Tuning an antibody against UPF0125 protein DZC52_14130

The target is UPF0125 protein DZC52_14130 from Pseudomonadota: MAAERIAIEVAAALPGRQVVVPLEVPRGTTLAQAVVLADLPAKLPGLEVDENRLGVFGTRRRPDEAVAEGDRVEVYRPLTADPKEVRRQLAELARARKGKG

The starting antibody Fv, numbered sequentially along its heavy (H:) and light (L:) chains, is: VH: EVQLQESGPSLVKPSQTLSLTCSVTGDSITSNRWSWIRKFPGNKLEYMGYISHSGSTYYHPSLKSRISITRDTSKNQHYLQLSSVTTEDTATYYCANDILEYWGEGTLVTVSA VL: DIVLTQSPATLSVTPGDSVSLSCRASQSVEKLLHWYQQKSHESPRLLIKYGSQRASGIPSRFSGSGSGTDFTLSINSVETEDFGMYFCQQDLELPYTFGGGTKLEIK

A model of the two together, with the target as the first chain:
């Protein structure tokens, strides 16, 4: 029996730049592991990754939570109290999914 | 600072159940995944399993019929039970956090008649 | 299970020597490979995570490299407190596994 693998994406954005990395990972892979596997520094220079600022579909999640089939793991920039900035970050990640594949 | 401490009997007879407690200070056990690892004589390390922040568990397949990992969130403790032990279960037992960065001091459990 | 093979089993050195320890995985673990030190009567201490990132408080004489199946821990100018056991560990796939260890001892 082959090891079960699931398909996910890891997404990150900086002002004016974004990336979405498709991955196939073993079942049980955590958000933190998925972000390491995506190799984001090579793909989006200048990005600061903090495992305490990760989420799925706009919702913060713990770094040790297992990902699920079809999840998009998102790397957030430092939190701001401004709801408009949070919505902006989410819009940038959504646009990266639709426009750049 | 997160600190972990194992406790329990140091001597267990064959066929009995080994029971250990991991006490966590400096963090809530619902904020992390917590693991059990054992080190056999001869420096062989074995990952035994974990309990997640939500209470779900993973067990090493070779132990699955004998192992139980549980918790008591009000005491900030998690527990290891290993049933039907033999002398081959003699080892130092450690608890650790998810990324195995913080380890307890370890407790030697000897299985002997 | 992913088997991690460490070599050499024992390394006898004089303080001040620079050394390299090898860990080879039976299949790719990508960058999900970590290194630990364990001295006598102590718990394992995380040295290097994700192949090359030093853990907090670890002296710069320790460095890690590699990805996939071949990993190296380097100690530049071994100090007397560095003697002990060194283990690699993978967390790509459950069950997580450890290498058999390398003993670093005084010559």
């Amino acid at each position: 029996m082959a090891a079960e693998r699931i398909a996910i994406e890891v997404a990150a954005a900086l002002p004016g730049r974004q990336v979405v990395v498709p991955l196939e990972v073993p079942r049980g892979t955590t958000l933190a592991q998925a972000v390491v596997l995506a190799d984001l520094p090579a793909k989006l220079p200048g990005l600061e990754v903090d495992e305490n600022r990760l989420g799925v579909f706009g919702t913060r999640r713990r770094p040790d939570e297992a990902v699920a089939e079809g999840d998009r793991v998102e790397v957030y920039r430092p939190l701001t109290a401004d709801p408009k900035e949070v919505r902006r970050q989410l819009a940038e990640l959504a646009r990266a999914r639709k426009g750049k594949g | 600072e997160v600190q972990l401490q194992e406790s329990g009997p140091s001597l267990v007879k064959p066929s009995q159940t080994l029971s250990l407690t991991c006490s966590v200070t400096g963090d809530s056990i619902t904020s992390n995944r917590w693991s059990w690892i054992r080190k056999f004589p001869g420096n062989k390390l074995e990952y035994m399993g974990y309990i997640s922040h939500s209470g779900s568990t993973y067990y090493h397949p070779s132990l699955k019929s004998r192992i139980s990992i549980t918790r008591d969130t009000s005491k900030n403790q998690h527990y290891l039970q290993l049933s039907s032990v033999t002398t081959e279960d003699t080892a130092t037992y450690y608890c650790a956090n998810d990324i195995l960065e913080y380890w307890g001091e370890g407790t030697l459990v000897t299985v002997s008649a | 299970d992913i088997v991690l093979t460490q070599s050499p089993a024992t390394l006898s050195v004089t303080p001040g020597d620079s050394v390299s320890l090898s860990c080879r995985a039976s299949q790719s673990v990508e960058k999900l490979l970590h290194w630990y030190q364990q001295k006598s009567h102590e718990s394992p201490r995380l040295l290097i995570k994700y192949g090359s990132q030093r853990a907090s408080g670890i002296p710069s004489r320790f460095s890690g490299s590699g990805s996939g199946t071949d990993f190296t821990l380097s100690i530049n100018s071994v100090e007397t407190e560095d003697f002990g056991m060194y283990f690699c560990q993978q967390d790509l796939e459950l069950p997580y596994t450890f290498g058999g260890g390398t003993k670093l001892e005084i010559k």

Every structure and outcome here is a computed prediction, untested in the laboratory.

The first variant, L:L92I, is expected to hurt binding. In the light chain's CDR3, L:Leu92 rests against the target's Leu37 (residues without a prefix are always the target's). Isoleucine is just as hydrophobic but branches closer to the backbone, and the complex can no longer be modelled reliably, so shape may matter here. The starting design remains the template, the best so far and the base for the next swap.

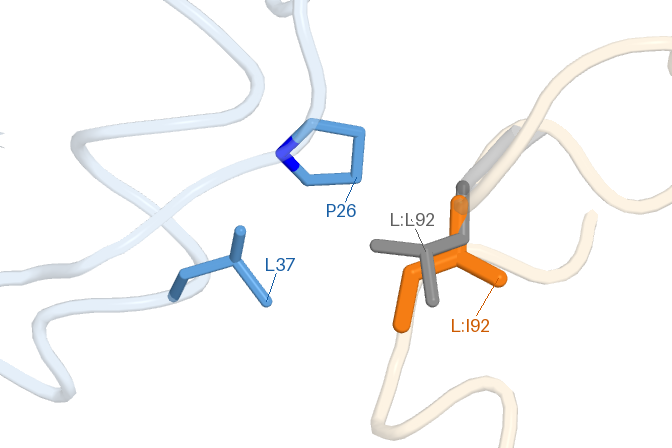
L:L92I near Pro26 and Leu37, with the old side chain in gray, the new one in orange and target residues in blue. Only one of the repeated predictions is pictured each time, with dashes for its possible hydrogen bonds; the text follows the consensus of the predictions, so the two can differ.

H:H53W is expected to hurt badly. H:His53, in CDR-H2, lies against Arg62 and Glu65 in a charged target loop. With tryptophan, no dependable binding mode emerges, perhaps because the larger, greasier ring suits this polar spot poorly.

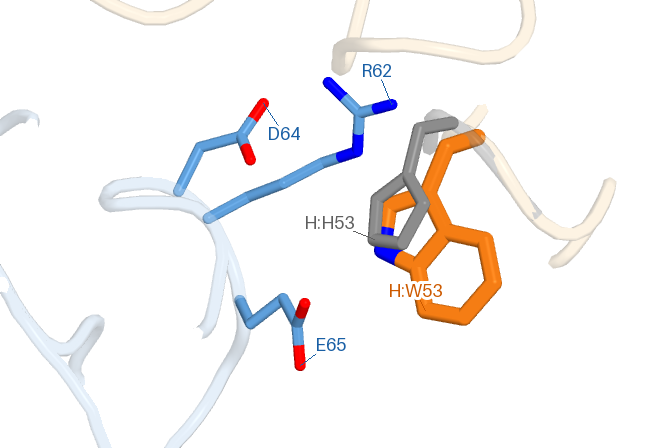
H:H53W laid onto the earlier pose, with Arg62, Asp64 and Glu65.

For H:N32D + L:Y50W + L:L92A, the expected harm is large. In the template, H:Asn32 grazes Asp64, L:Tyr50 covers Val36 and L:Leu92 meets Leu37. The variant's placement is uncertain. Charge repulsion from Asp64, crowding at Val36 or lost contact with Leu37 could each be responsible, and the swaps cannot be judged separately.

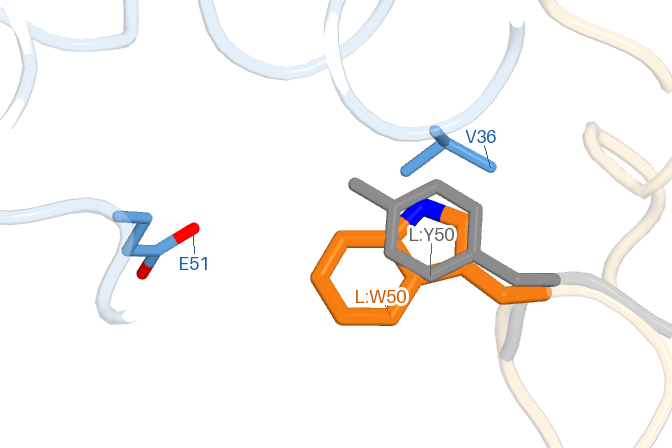
L:Y50W with Val36 and Glu51.

Next, H:R33T is expected to hurt severely. H:Arg33, in CDR-H1, lies along Asp64, hydrogen bonding to it through its own backbone and also to that residue's backbone. Threonine has neither the reach nor the positive charge of arginine, which may be why the antibody finds no convincing position.

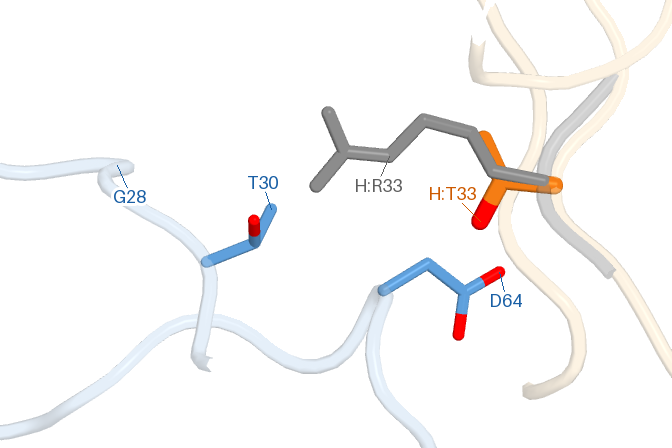
H:R33T laid onto the earlier pose, with Gly28, Thr30 and Asp64.

The combination H:R33N + H:H53Y + L:D91R is expected to hurt a great deal. It alters the residues facing Asp64, Arg62 and Glu65, and replaces L:Asp91, which hydrogen bonds to Gln33 through both backbone and side chain. The resulting model is too uncertain to read. Losing H:Arg33 is a plausible cause, but not an isolated one.

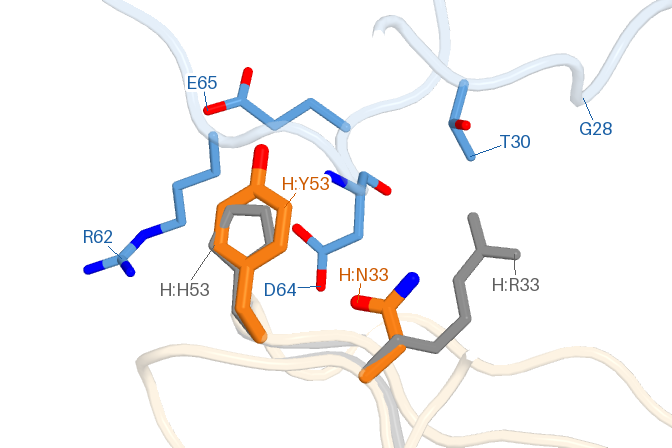
H:R33N + H:H53Y laid onto the earlier pose, with Gly28, Thr30, Arg62, Asp64 and Glu65.

With L:L94H, the swap is expected to help greatly. L:Leu94, in CDR-L3, has no stable partner on the target, and histidine only brushes Arg27. Elsewhere, H:Asn32 gains a hydrogen bond to Arg62. So faint a local contact hardly explains the gain, which may come from a subtle change in how the antibody sits. This variant becomes the template.

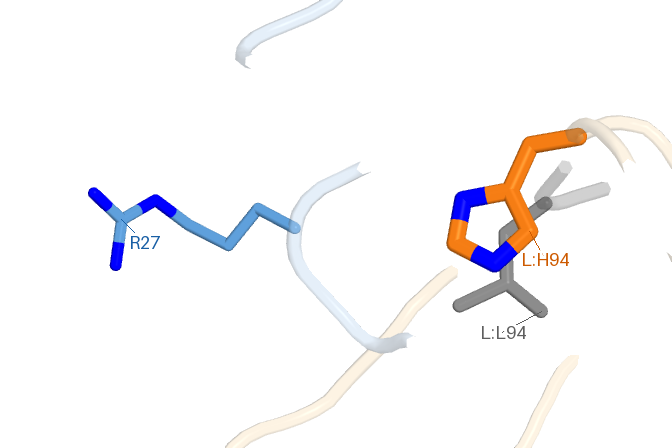
L:L94H with Arg27.

H:S31E + H:N32G + H:S52D is expected to help. H:Ser31 touches Arg62 and hydrogen bonds to it through the backbone, whereas glutamate lies against it and forms a salt bridge. H:Gly32 gives up asparagine's hydrogen bond to Arg62 and contact with Asp64, and merely skims the loop. Position H:52 makes no lasting contact either way. Pairing opposite charges is an appealing explanation, though the credit belongs to the set, and all three swaps join the template.

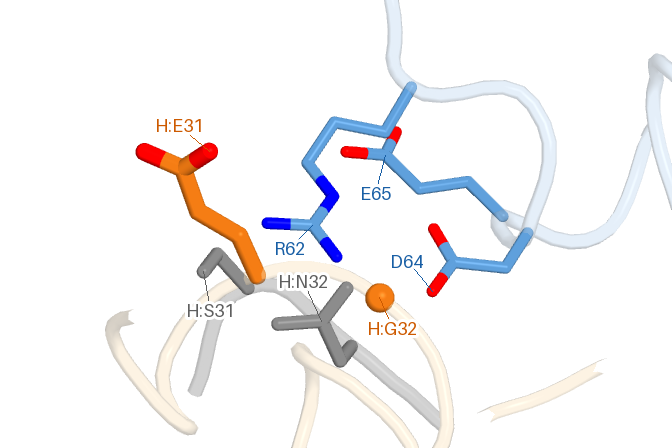
H:S31E + H:N32G with Arg62, Asp64 and Glu65.

Swapping in H:R33A is expected to hurt heavily. In the current template, H:Arg33 hydrogen bonds to the backbone of Gly28. Alanine cannot reach that far or donate a side-chain hydrogen bond, and the docking becomes unreliable. As with threonine, the long, charged side chain appears to be missed.

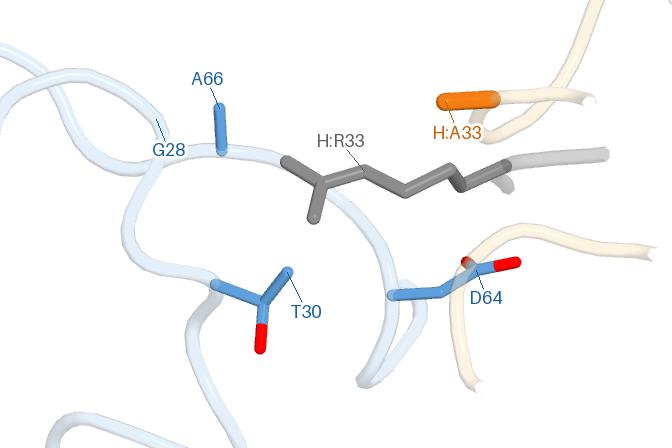
H:R33A with Gly28, Thr30, Asp64 and Ala66.

L:L32F is expected to hurt considerably. L:Leu32, in CDR-L1, nestles against Gln33, Val36 and Leu37 on a target helix. Phenylalanine keeps the hydrophobic character yet yields no trustworthy complex, suggesting that a broad, rigid ring does not fit where leucine does.

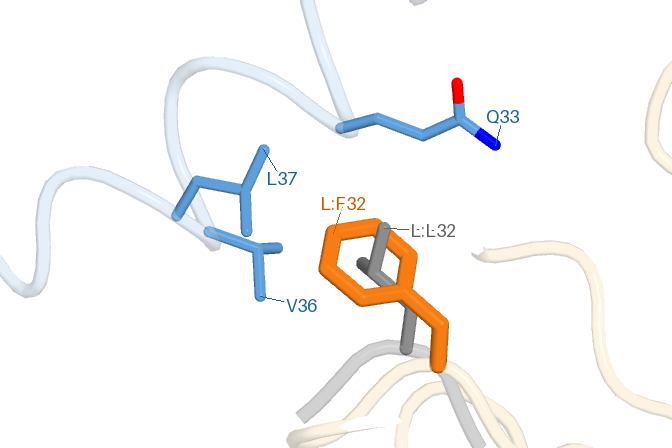
L:L32F with Gln33, Val36 and Leu37.

The swap L:Y50I is expected to hurt. Both tyrosine and isoleucine at this CDR-L2 position lean on Val36, so the contacts do not explain the difference. A flat ring may cover the surface better than a branched chain.

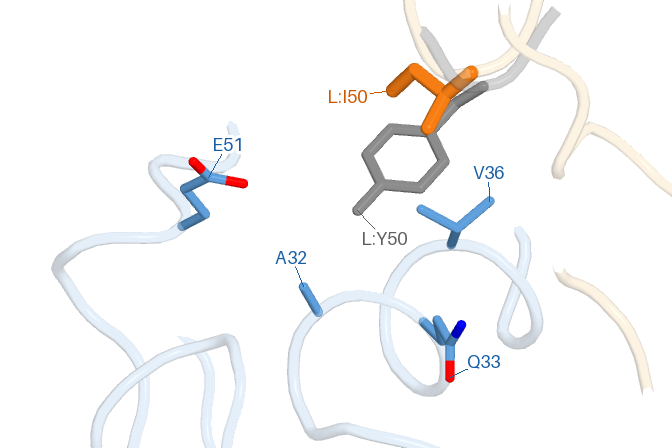
L:Y50I with Ala32, Gln33, Val36 and Glu51.

Together, H:I99L + H:E101Y + L:Y50H are expected to help. Neither of the old CDR-H3 residues holds a steady contact. Now H:Leu99 sits against Pro63 and Asp64, and H:Tyr101 touches Glu51 and hydrogen bonds to it, offering a donor where there was a like charge. L:His50 keeps a ring on Val36. L:Asp91 gains close contact with Gln33 and L:Tyr96 a hydrogen bond to it, while H:Asp98 loses touch with Asp64. The broader engagement probably accounts for the gain, though no one swap can claim it. All three are carried forward.

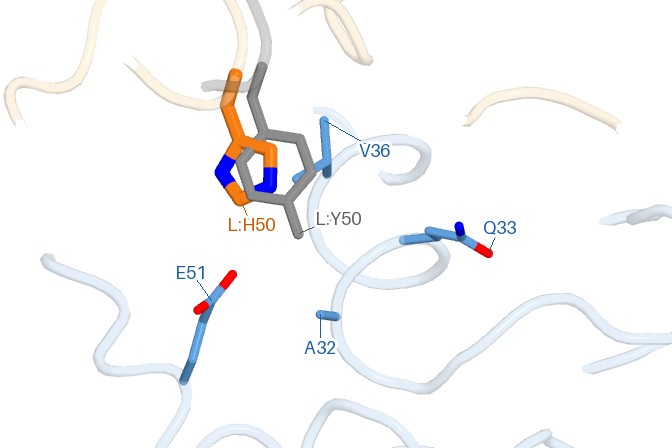
L:Y50H with Ala32, Gln33, Val36 and Glu51.

In the case of H:D27W + H:E31K + H:R33K, the swaps are expected to hurt sharply. H:Asp27 and H:Glu31 both form salt bridges with Arg62. Tryptophan removes one negative charge and lysine reverses the other. H:Lys33 stays positive but lacks the guanidinium group with which arginine bonds to the Gly28 backbone. No reliable arrangement is found, and any of these changes could be why.

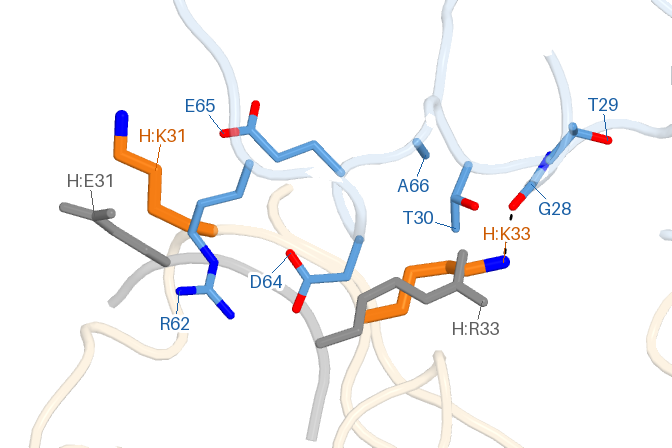
H:R33K + H:E31K with Gly28, Thr29, Thr30, Arg62, Asp64, Glu65 and Ala66.

L:G51A is expected to make little difference. Neither glycine nor alanine at this CDR-L2 position engages the target, so the extra methyl group seems to have nothing to act on. The template keeps glycine.

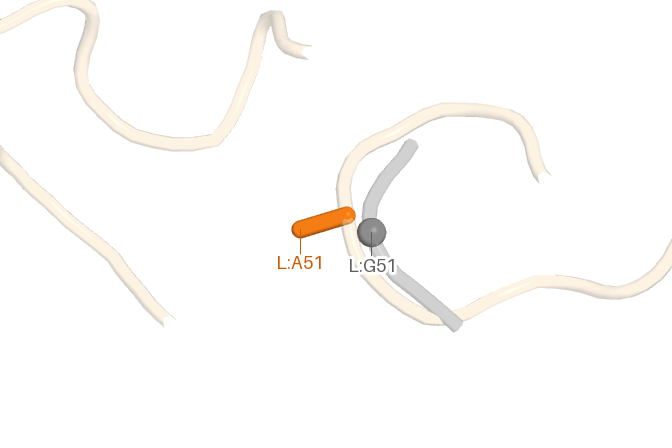
L:G51A, with no target residue close enough to draw.

The variant L:H50Y + L:D91H + L:Y96T is expected to hurt. The restored tyrosine meets Val36 as histidine does. L:His91 keeps the backbone hydrogen bond to Gln33 but loses aspartate's side-chain bond and snug contact, and the short L:Thr96 drops tyrosine's bond to the same residue. Weaker support for the Gln33 amide is the likeliest cause, although the swaps are not separated.

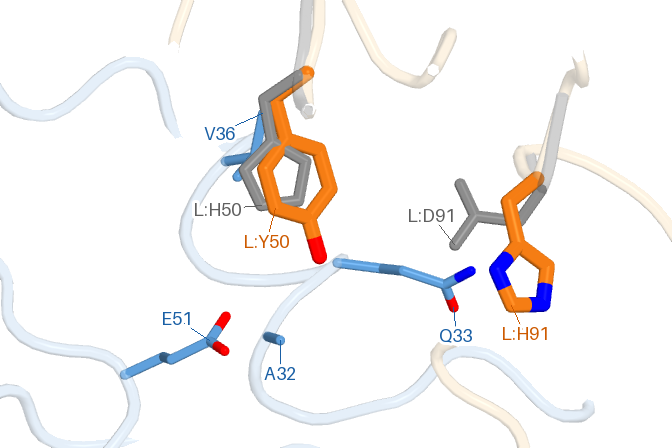
L:H50Y + L:D91H with Ala32, Gln33, Val36 and Glu51, the old binder laid onto the new pose.

At CDR-H1, H:G32V is expected to hurt substantially. Glycine only skirts Arg62, Asp64 and Glu65, while valine presses on Arg62 and Asp64. More contact is not always better: a branched, nonpolar group may crowd these charged residues or restrict the antibody loop's shape.

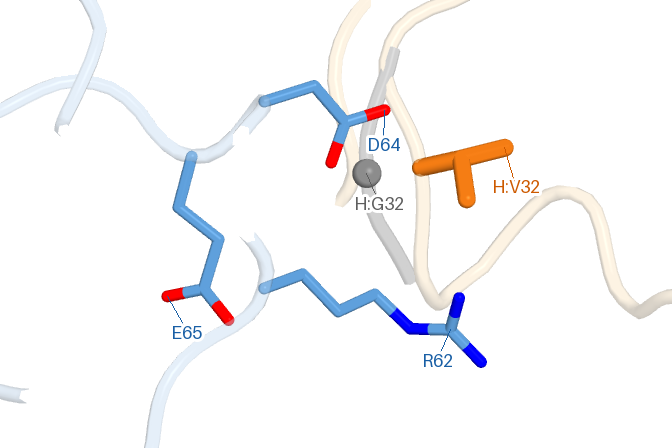
H:G32V with Arg62, Asp64 and Glu65.

H:D98G is expected to help. By now H:Asp98, in CDR-H3, has no consistent target contact, and glycine touches Asp64 only lightly. The gains appear at other residues: H:Arg33 settles against Asp64, H:His53 against Glu65 and H:Leu99 against Ala32. Removing the side chain may let the surfaces close up, and it also takes away a negative charge that lay near Asp64 in the starting design. The template takes the glycine.

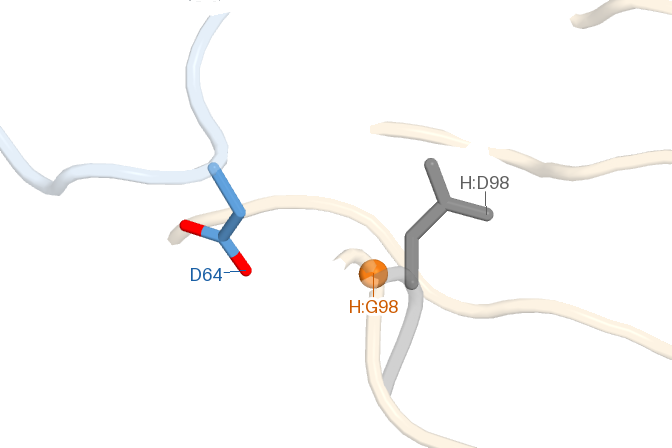
H:D98G with Asp64.

Changing that position again, H:G98S is expected to hurt. Serine grazes Asp64 as glycine does, but H:Arg33 loses its close contact with Asp64 and H:Leu99 its contact with Ala32. Because serine is neutral, glycine's advantage probably involves space or backbone freedom and not only charge. Glycine stays.

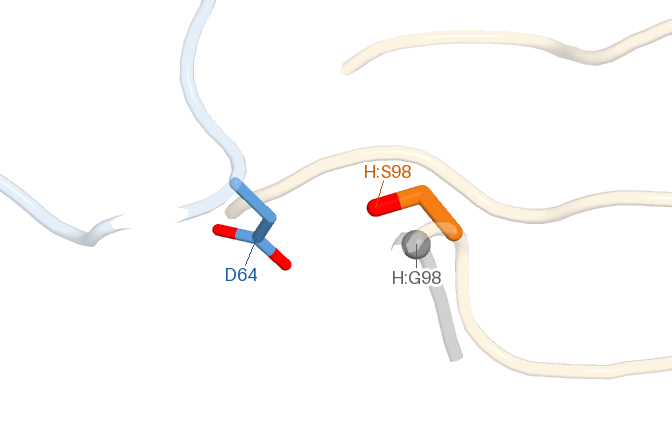
H:G98S with Asp64.

The best design overall carries H:S31E + H:N32G + H:S52D + H:D98G + H:I99L + H:E101Y + L:Y50H + L:L94H. It is predicted to bind far better than the start, with a confidently modelled interface. Its sequence is: VH: EVQLQESGPSLVKPSQTLSLTCSVTGDSITEGRWSWIRKFPGNKLEYMGYIDHSGSTYYHPSLKSRISITRDTSKNQHYLQLSSVTTEDTATYYCANGLLYYWGEGTLVTVSA VL: DIVLTQSPATLSVTPGDSVSLSCRASQSVEKLLHWYQQKSHESPRLLIKHGSQRASGIPSRFSGSGSGTDFTLSINSVETEDFGMYFCQQDLEHPYTFGGGTKLEIK

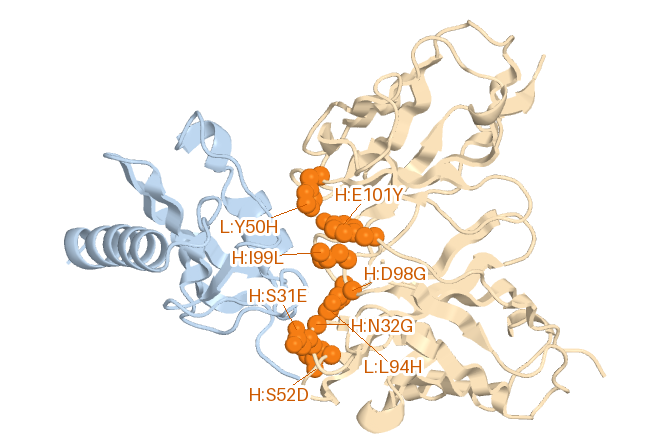
The final complex, with the target in pale blue, the binder in pale orange and side chains that differ from the start as orange spheres.

Against the target's loop from Arg62 to Glu65, the predictions favor matched charges and room to approach. Acidic H:Asp27 and H:Glu31 pair with Arg62, H:Arg33 spans Asp64 and the Gly28 backbone, and H:His53 meets Glu65. Glycine is preferred to valine at H:32 and to aspartate or serine at H:98. Nearby, H:Leu99 supplies a nonpolar side chain for Ala32, Pro63 and Asp64, while Glu51 takes a hydrogen bond from H:Tyr101 and a salt bridge from the framework residue L:Lys49.

Along the helix, they favor leucines at L:32 and L:92, with L:Glu30 also resting on Leu37, a modest ring at L:50 over Val36, and hydrogen-bonding partners for Gln33 at L:91 and L:96. Histidine at L:94 is strongly favored despite its marginal contact. The changes they argue against are replacing H:Arg33, putting larger rings at H:53 or L:32, using isoleucine at L:50 or L:92, and stripping away the partners of Arg62 or Gln33, though that last warning rests on combined swaps.